Designing an antibody Fv against a Sphingobacteriaceae helix-turn-helix protein

The target is a helix-turn-helix protein from Sphingobacteriaceae: MTNATGLKIKAIAANIRNKREKKNYTQEYLAYKLSISQNAYSKIELGYTKITLERLFQIAEILEVDAVSLINSD

The starting Fv, with each chain numbered sequentially (H: marks heavy, L: marks light, and target residues have no prefix): VH: DVQLQESGPGLVKPSQSLSLTCSVTGYSITSGYKWSWIRQFPGNKLEWMGYINYDGSTFFNPSLKSRFSITRDTSKNQFFLKLNSVTTEDTATYYCTRISDSYEAMDFWGQGTSVTVSS VL: DIQLTQTTSSLSASLGDRVTISCRASQDVYRLMNWYQQKPDGTVKLLIYYASKLQSGVPSRFTASGSGRDYSLAISNLEQEDIATYFCQQNAMYPFTFGGGTKLEIK

Co-folded model of the target and the binder:
Amino acid sequence: MTNATGLKIKAIAANIRNKREKKNYTQEYLAYKLSISQNAYSKIELGYTKITLERLFQIAEILEVDAVSLINSD
Amino acid sequence: DVQLQESGPGLVKPSQSLSLTCSVTGYSITSGYKWSWIRQFPGNKLEWMGYINYDGSTFFNPSLKSRFSITRDTSKNQFFLKLNSVTTEDTATYYCTRISDSYEAMDFWGQGTSVTVSS
Amino acid sequence: DIQLTQTTSSLSASLGDRVTISCRASQDVYRLMNWYQQKPDGTVKLLIYYASKLQSGVPSRFTASGSGRDYSLAISNLEQEDIATYFCQQNAMYPFTFGGGTKLEIK
């Protein structure tokens, strides 16, 4: 329902992208590690796809970051 | 059919800026994909320079010094490479390419434009 | 950066032959390897993506395989139009990097 929730989802997606790019990982590599298509992974980073908590933790593990850092803009 | 075509000067003097244009037909550069520049040096070595994403964000080859930018004009369906302070080591054939969303490979290439940096 | 080594810089073969071009990565690239063909006039096209998947419009006489660090491209029943330079390229990590190329000539 809320625009505030939608903005938060896009912020999380942007944090995921920033952390991935900092590691110099490609989207295809993340997709490979998650066992999904690159197209499906790309939608996660755009904020077009809802992600589960399980998926968020998996991404944090691959990126070697604390999952809290993906939720907070810092 | 998607087509990419490079244009720009073939000869540039040292210390000047090199500006290249990629004109895209058959697909809007704001609708998807990453739009990329690659150069090929004498001796065949290929070097990926970076891309501009369909949303306008950019990512540059981390191994290159920040002497260049990639920008776009969405109204003309064009994207650009600008390389500052060129030297003879920037002599190359420059290609623009599209990077596929599905598998991150360069699935369409322009014809290439030869650039010589010389006095 | 991930280095890709194509140890054979040029090959000479006869029409109808089968040739194999090798590419070795400096580290595991998880089958995230692509192959390109560059014709003598400079035009480039994608042949193979994800180690072994054939791009649309590419003849089935092109095949590819590999895993880990070692990849290869094979061309069966060589035709005159196969005169070109072949490049491997990895997309596991930025920057995207290319092998040095293998030039194929028909004798």
């Amino acid at each position: 329902m809320t625009n505030a929730t939608g903005l938060k989802i896009k912020a999380i997606a942007a944090n995921i992208r920033n952390k991935r790019e900092k590691k110099n990982y490609t989207q295809e590599y993340l997709a490979y590690k998650l066992s999904i298509s690159q197209n499906a992974y790309s939608k996660i980073e755009l904020g077009y796809t809802k992600i589960t908590l399980e998926r968020l933790f998996q991404i944090a593990e691959i990126l070697e970051v604390d999952a809290v850092s993906l939720i907070n803009s810092d | 059919d998607v087509q990419l075509q490079e244009s720009g000067p073939g000869l540039v003097k040292p210390s000047q800026s090199l500006s290249l244009t990629c004109s895209v037909t058959g697909y809007s550069i704001t609708s998807g994909y990453k739009w990329s520049w690659i150069r090929q040096f004498p001796g065949n070595k290929l070097e990926w320079m970076g891309y501009i994403n369909y949303d306008g964000s950019t990512f540059f080859n981390p191994s290159l010094k920040s002497r260049f930018s990639i920008t776009r004009d969405t109204s003309k369906n064009q994207f650009f490479l600008k390389l500052n302070s060129v030297t003879t080591e920037d002599t190359a054939t420059y290609y623009c390419t599209r990077i596929s969303d599905s598998y991150e490979a360069m699935d369409f290439w322009g014809q290439g434009t030869s650039v010589t940096v010389s006095s | 950066d991930i280095q890709l080594t194509q140890t054979t810089s040029s090959l000479s073969a006869s029409l109808g032959d089968r040739v194999t071009i090798s590419c070795r990565a400096s580290q595991d690239v998880y089958r995230l390897m692509n192959w390109y063909q560059q014709k003598p006039d400079g035009t480039v096209k994608l042949l193979i993506y994800y180690a072994s998947k054939l791009q649309s419009g590419v003849p089935s006489r092109f095949t590819a395989s590999g895993s880990g660090r070692d990849y290869s491209l094979a061309i069966s029943n060589l035709e005159q139009e196969d005169i070109a330079t072949y490049f491997c390229q990895q997309n596991a990590m930025y920057p995207f990097t290319f092998g040095g190329g293998t030039k194929l000539e028909i004798k």

All structures and binding outcomes here come from computer prediction, and none has been measured.

What happens when the starting design takes H:N53->Y + H:E104->S + L:N91->S? H:N53 grazes R17, H:E104 hydrogen bonds to the backbone of Q27 and E28, and the backbone of L:N91 bonds to T26. Predicted binding is reduced. The variant has no reliable placement on the target, so its contacts cannot tell us which mutation matters.

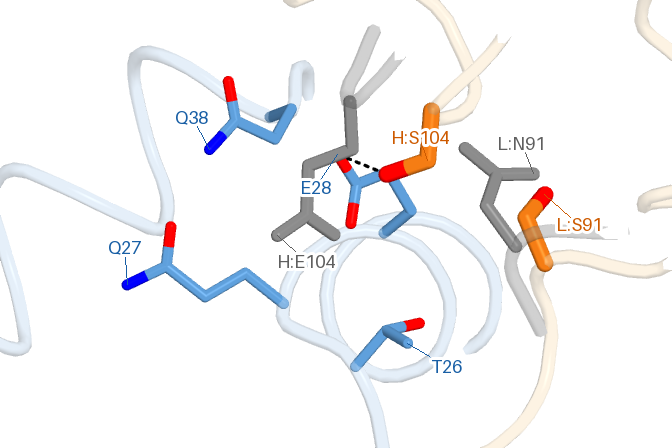
H:E104->S + L:N91->S near T26, Q27, E28 and Q38, with old side chains in gray, new ones in orange and target residues in blue. The close-ups each come from a single predicted structure, whose polar contacts are dashed; a bond that most other predictions lack is treated as absent in the text.

How does H:Y103->H + L:Y30->V + L:Y94->Q fare? H:Y103 brushes E28 and Q38, L:Y30 rests against Y29 and Y32, and L:Y94 lies along N24, Y25 and T26, pairing backbones with N24. Computed binding goes down, and the pose is uncertain. Giving up these tyrosines together may remove too much aromatic surface.

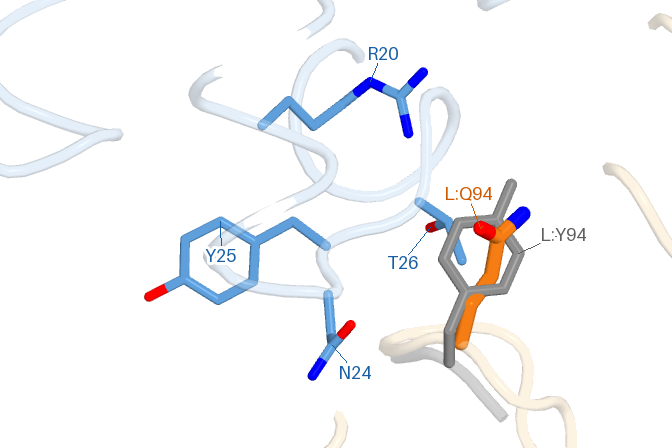
L:Y94->Q beside R20, N24, Y25 and T26.

What does L:N91->S do on its own? This CDR-L3 asparagine bonds to T26 through its backbone. The mutation is predicted to destabilize the complex, leaving no dependable pose. Serine has the same backbone groups, so the asparagine side chain presumably contributes something in this setting that the contacts do not reveal.

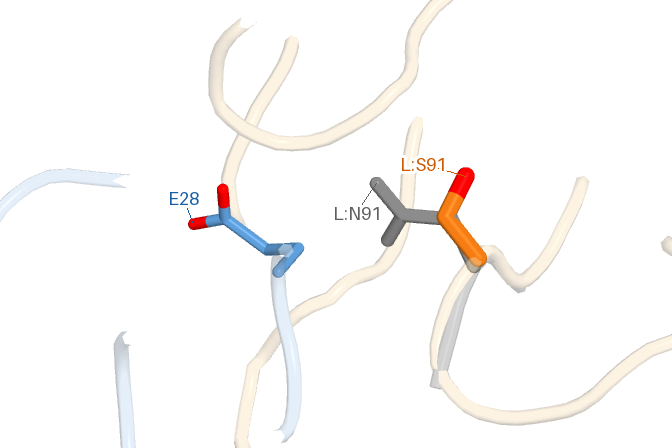
L:N91->S beside E28, with the variant laid onto the earlier design's pose.

What about H:Y54->L + H:D101->T + H:E104->D? H:Y54 leans on L46, the backbone of H:D101 bonds to Q38, and H:E104 reaches the backbone of Q27 and E28. Predicted binding falls, and the Fv finds no clear position. Aspartate may be too short for the glutamate's bonds, or leucine may cover L46 less well than a ring.

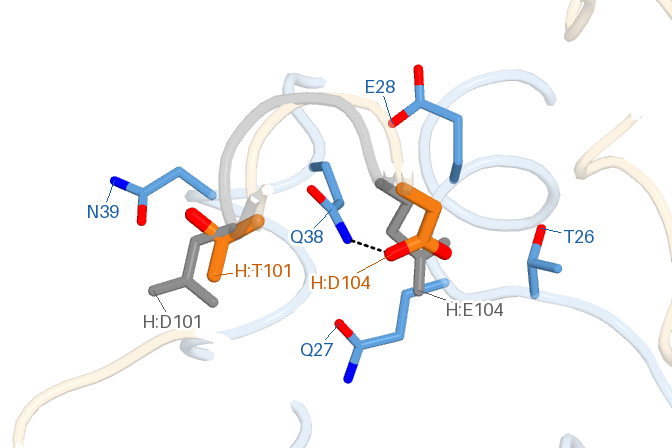
H:E104->D + H:D101->T near T26, Q27, E28, Q38 and N39.

How does the complex respond to H:Y103->I + L:L32->E + L:A92->T? H:Y103 is in faint contact with E28 and Q38, L:L32 sits against E28 and Y29, and L:A92 makes a backbone bond to T26. Computed binding drops, with no trustworthy structure to inspect. A plausible cause is the new negative charge at L:32, next to the acidic E28.

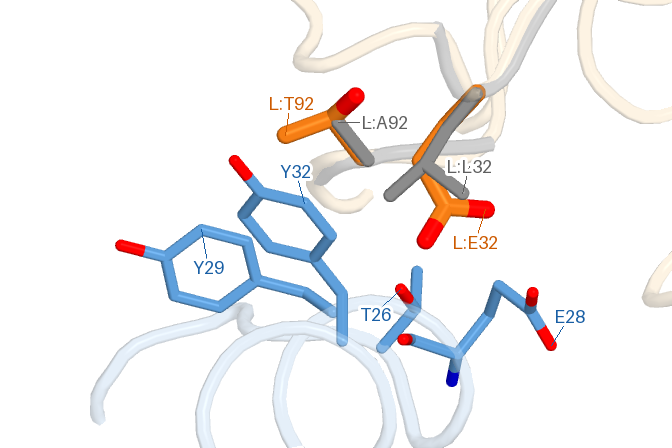
L:L32->E + L:A92->T near T26, E28, Y29 and Y32, overlaid on the earlier design's pose.

What would you expect from H:Y54->P + L:L32->V + L:Y94->R? The original residues cover L46, the E28 and Y29 pair, and the loop from N24 to T26, respectively. The set is predicted to destabilize the complex, and the docking is unresolved. Proline may distort CDR-H2, valine has less reach than leucine, and arginine replaces a well-seated ring with a flexible charge.

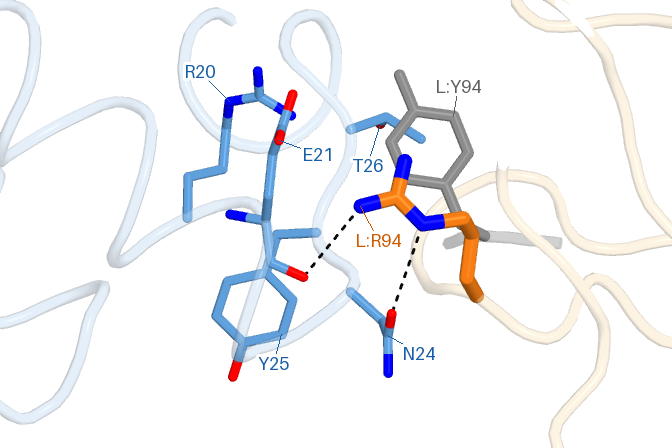
L:Y94->R near R20, E21, N24, Y25 and T26.

Where does H:E104->Q + L:L32->T + L:F96->R lead? H:E104 bonds to the backbone of Q27 and E28, L:L32 meets E28 and Y29, and L:F96 presses on T26. Predicted binding is reduced, again without a settled pose. Both light-chain mutations put polar groups where hydrophobic ones touch the target, which may be the cost. With this result, the starting design remains the current lead.

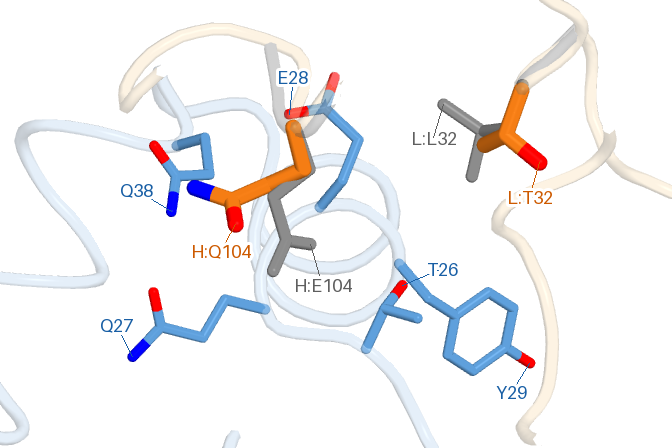
H:E104->Q + L:L32->T near T26, Q27, E28, Y29 and Q38, superposed on the earlier design's pose.

What comes of H:K34->Q + H:N53->Y + L:L32->M? H:K34 only skims Q27, H:N53 skims R17, and L:L32 lies against E28 and Y29. Computed binding goes up, and this design becomes the current lead.

H:Q34 stays peripheral, but H:Y53 settles against R17 and hydrogen bonds to Q27, while L:M32 extends its contact to Y32. Methionine is long and flexible, and its sulfur suits aromatic neighbors, although the credit cannot be divided among the mutations. Nearby, L:N91 gains a hydrogen bond to E28, and H:E104 now sits close to that residue's like charge.

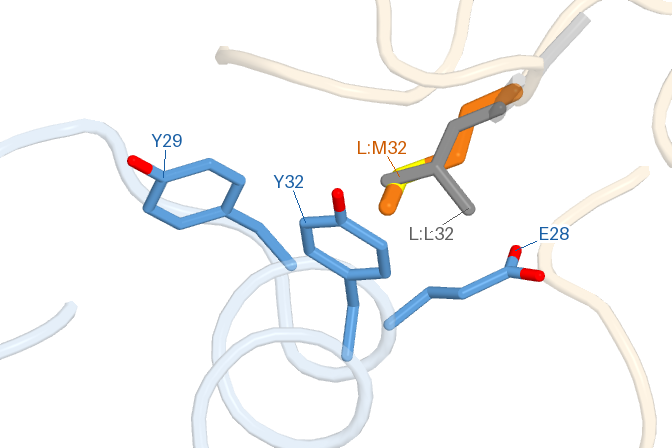
L:L32->M with E28, Y29 and Y32.

How does this lead take H:Y54->F + H:E104->S + L:N91->S? H:Y54 touches L46. H:E104, close to the charge of E28, bonds to T26 and to the backbone of Q27 and E28, while L:N91 bonds to T26 and E28. The combination is predicted to stabilize the complex and is carried forward as the current lead.

H:F54 still covers L46, and L:S91 keeps the asparagine's bonds. H:S104 makes a backbone hydrogen bond with E28 and also bonds to Q38, though H:Y53 loses its hold on R17 and Q27. Relief of charge repulsion may explain the gain. Both serines appeared in the first design, where predicted binding fell, so their value seems to depend on the surrounding residues.

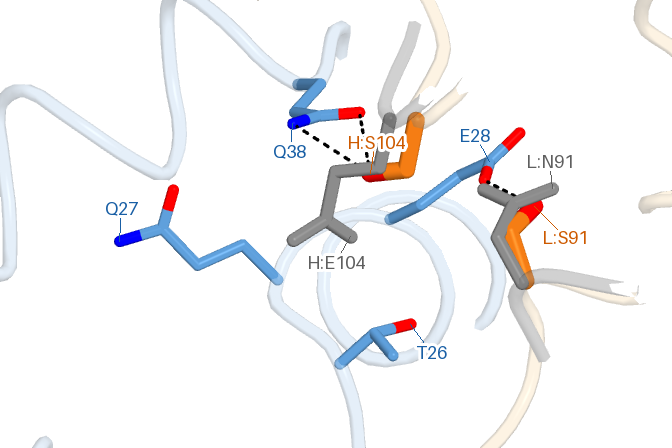
H:E104->S + L:N91->S among T26, Q27, E28 and Q38.

What is the effect of H:S100->D + H:Y103->L + L:Y50->F? All sit at the fringe, H:S100 by Q38, H:Y103 by E28 and Q38, and L:Y50 by E28 and Y32. Computed binding goes down sharply. H:D100 has no lasting target contact, H:L103 grazes only E28, and L:F50 moves against E28, while H:S104 trades its backbone bond with E28 for simple packing. The surroundings of that glutamate may have become too nonpolar, or the new aspartate may unsettle CDR-H3.

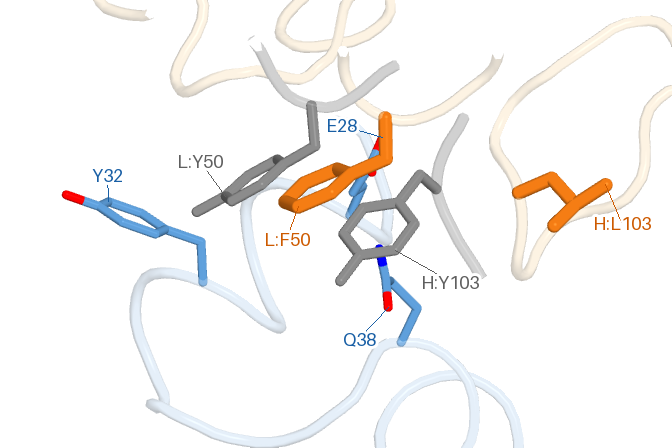
L:Y50->F + H:Y103->L near E28, Y32 and Q38.

And H:S57->Y + H:Y103->R + H:S104->Y? H:S57 hydrogen bonds to R17, H:Y103 lightly meets E28 and Q38, and H:S104 bonds to both of those. Predicted binding is greatly reduced, and no credible pose emerges. Bulky rings probably fit poorly where small serines make close polar contacts.

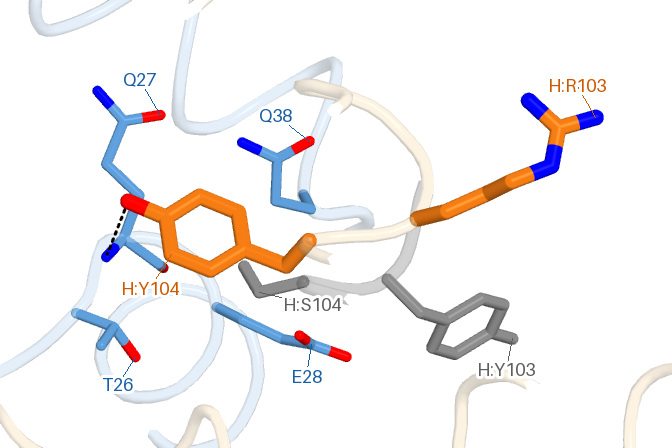
H:S104->Y + H:Y103->R near T26, Q27, E28 and Q38.

What does the single mutation L:Y30->P bring? This CDR-L1 tyrosine rests on Y29 and Y32. Predicted binding is improved, making this the current lead. L:P30 keeps only the contact with Y32. Elsewhere, H:S104 gains packing against E28 and H:Y53 loses a hydrogen bond to S42. These shifts do not clearly explain the gain, but proline may steady the loop while offering its ring to Y32.

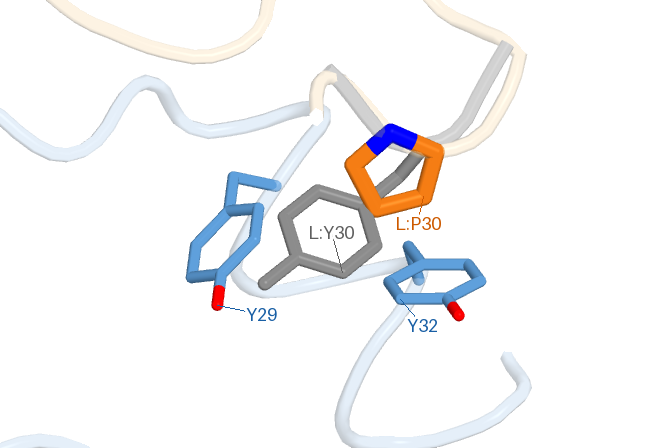
L:Y30->P beside Y29 and Y32.

How about H:Y53->I + H:D55->N + H:Y103->R? H:Y53 now loosely borders R17, Q27, S42 and L46, H:D55 forms a salt bridge with R17, and H:Y103 brushes E28 and Q38. The design is predicted to destabilize the complex severely. H:N55 has no stable contact, H:I53 just reaches R17, H:R103 only grazes E28, and H:S104 loses its bonds to Q38. Neutralizing the partner of R17 is a likely contributor, though it is not tested alone.

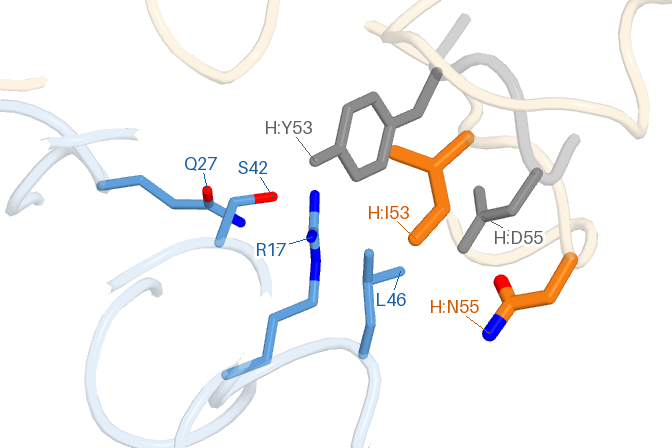
H:Y53->I + H:D55->N near R17, Q27, S42 and L46.

What if H:S104->E restores the original residue? In the current lead, the serine nestles against E28 and hydrogen bonds to Q38. Computed binding goes down. The glutamate again bonds to the backbone of Q27 and E28, but the Q38 bonds are gone. This isolated change shows that serine is preferred in this setting, perhaps because it engages Q38 without bringing another acid toward E28.

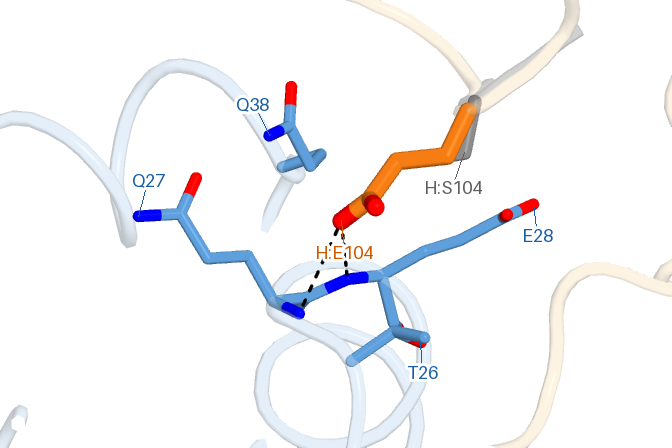
H:S104->E with T26, Q27, E28 and Q38.

What does H:Y103->W do by itself? The tyrosine makes only glancing contact with E28 and Q38. Predicted binding is reduced. Tryptophan touches the same residues just as lightly, while a backbone bond to Q38 is lost at H:S104 and gained at H:D101. That exchange suggests H:103 helps set the shape of CDR-H3.

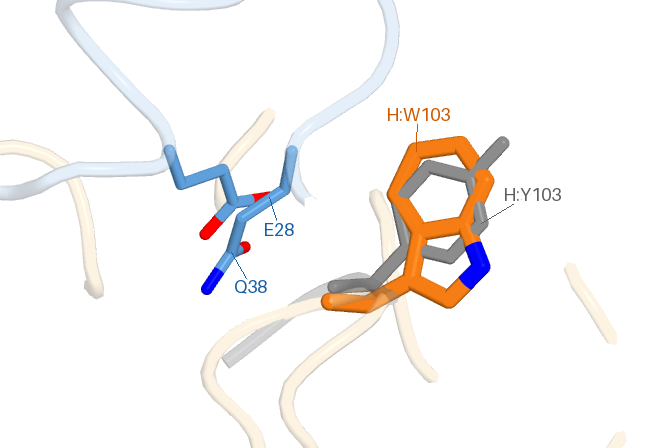
H:Y103->W beside E28 and Q38.

What follows from H:D101->E + H:Y103->N + L:P30->D? H:D101 skirts Q38 and N39, H:Y103 skirts E28 and Q38, and L:P30 sits on Y32. Computed binding falls steeply, and the arrangement of the complex becomes uncertain. Aspartate is probably a poor partner for the ring of Y32, and the heavy-chain mutations may also disturb CDR-H3.

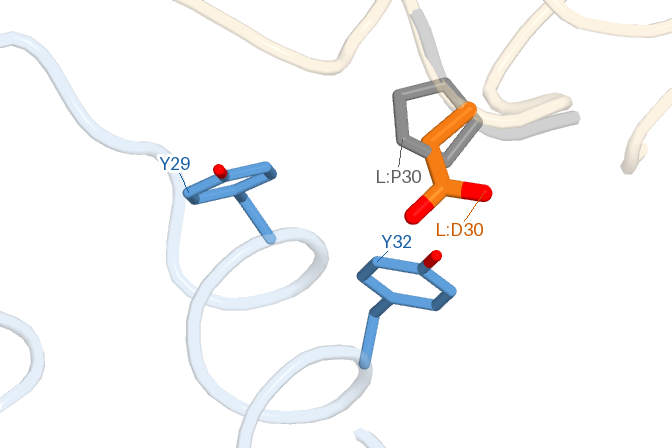
L:P30->D near Y29 and Y32, placed on the earlier design's pose.

What happens with H:Y53->S + H:F59->H + H:Y103->T? H:Y53 lies lightly over R17, Q27, S42 and L46, H:F59 rests against E21, and H:Y103 edges E28 and Q38. Predicted binding is much reduced. H:H59 still meets E21, but H:S53 grazes only R17 and H:T103 only E28. H:F54 also comes away from L46, and H:S104 from Q38, so the two tyrosines may serve to hold their neighbors in place.

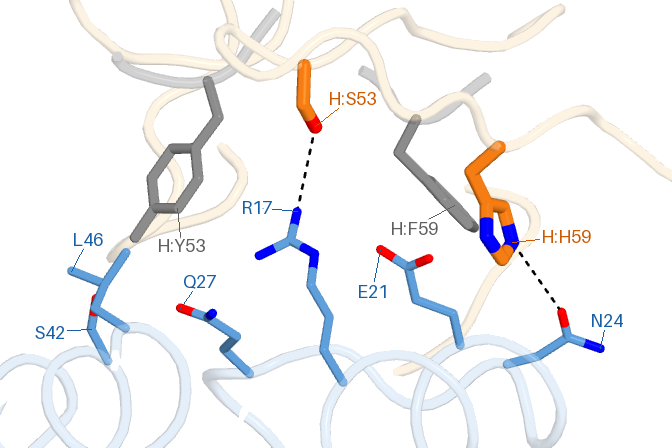
H:Y53->S + H:F59->H near R17, E21, N24, Q27, S42 and L46.

The best design overall carries H:K34->Q + H:N53->Y + H:Y54->F + H:E104->S + L:Y30->P + L:L32->M + L:N91->S. Its interface is modelled with confidence, and its predicted binding is far better than that of the starting design.

Its sequence is: VH: DVQLQESGPGLVKPSQSLSLTCSVTGYSITSGYQWSWIRQFPGNKLEWMGYIYFDGSTFFNPSLKSRFSITRDTSKNQFFLKLNSVTTEDTATYYCTRISDSYSAMDFWGQGTSVTVSS VL: DIQLTQTTSSLSASLGDRVTISCRASQDVPRMMNWYQQKPDGTVKLLIYYASKLQSGVPSRFTASGSGRDYSLAISNLEQEDIATYFCQQSAMYPFTFGGGTKLEIK

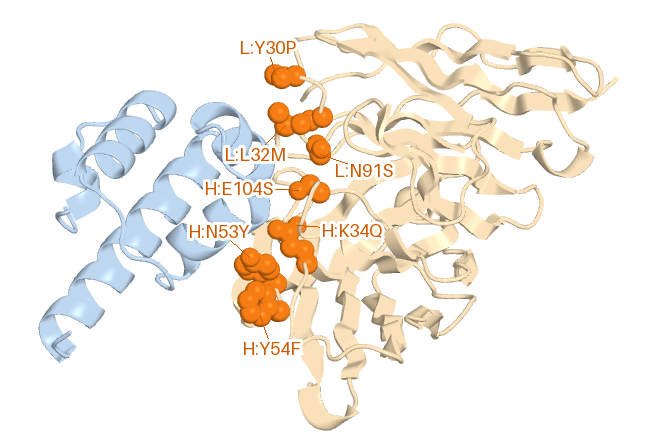
The whole final complex, with the target in pale blue, the binder in pale orange and side chains that differ from the start as orange spheres.

What, then, does this target want from a binder? Along the loop from N24 to T26, the predictions favor a CDR-L3 that makes backbone hydrogen bonds through L:S91, L:A92 and L:Y94, with the large hydrophobic or aromatic side chains of L:M93, L:Y94 and L:F96 covering Y25 and T26. On the helix bearing E28, Y29 and Y32, they favor a flexible nonpolar residue such as L:M32 and a compact proline at L:30. E28 and Q38 are best met by small neutral hydrogen bonders, H:S104 and L:S91, although the latter lowers predicted binding when placed alone in the starting design. In CDR-H2, the favored pattern pairs R17 with the acid H:D55 and the hydroxyl of H:S57, and sets the rings of H:F54 and H:F59 against L46 and E21.

The predictions argue against extra negative charge near E28, bulk at H:104, loss of the R17 salt bridge, and polar replacements for the light chain's hydrophobic contacts. They also favor keeping the tyrosines at H:53 and H:103, light as their contacts are. Most of these cautions rest on grouped mutations, and the firmest evidence is for proline over tyrosine at L:30, serine over glutamate at H:104, and tyrosine over tryptophan at H:103.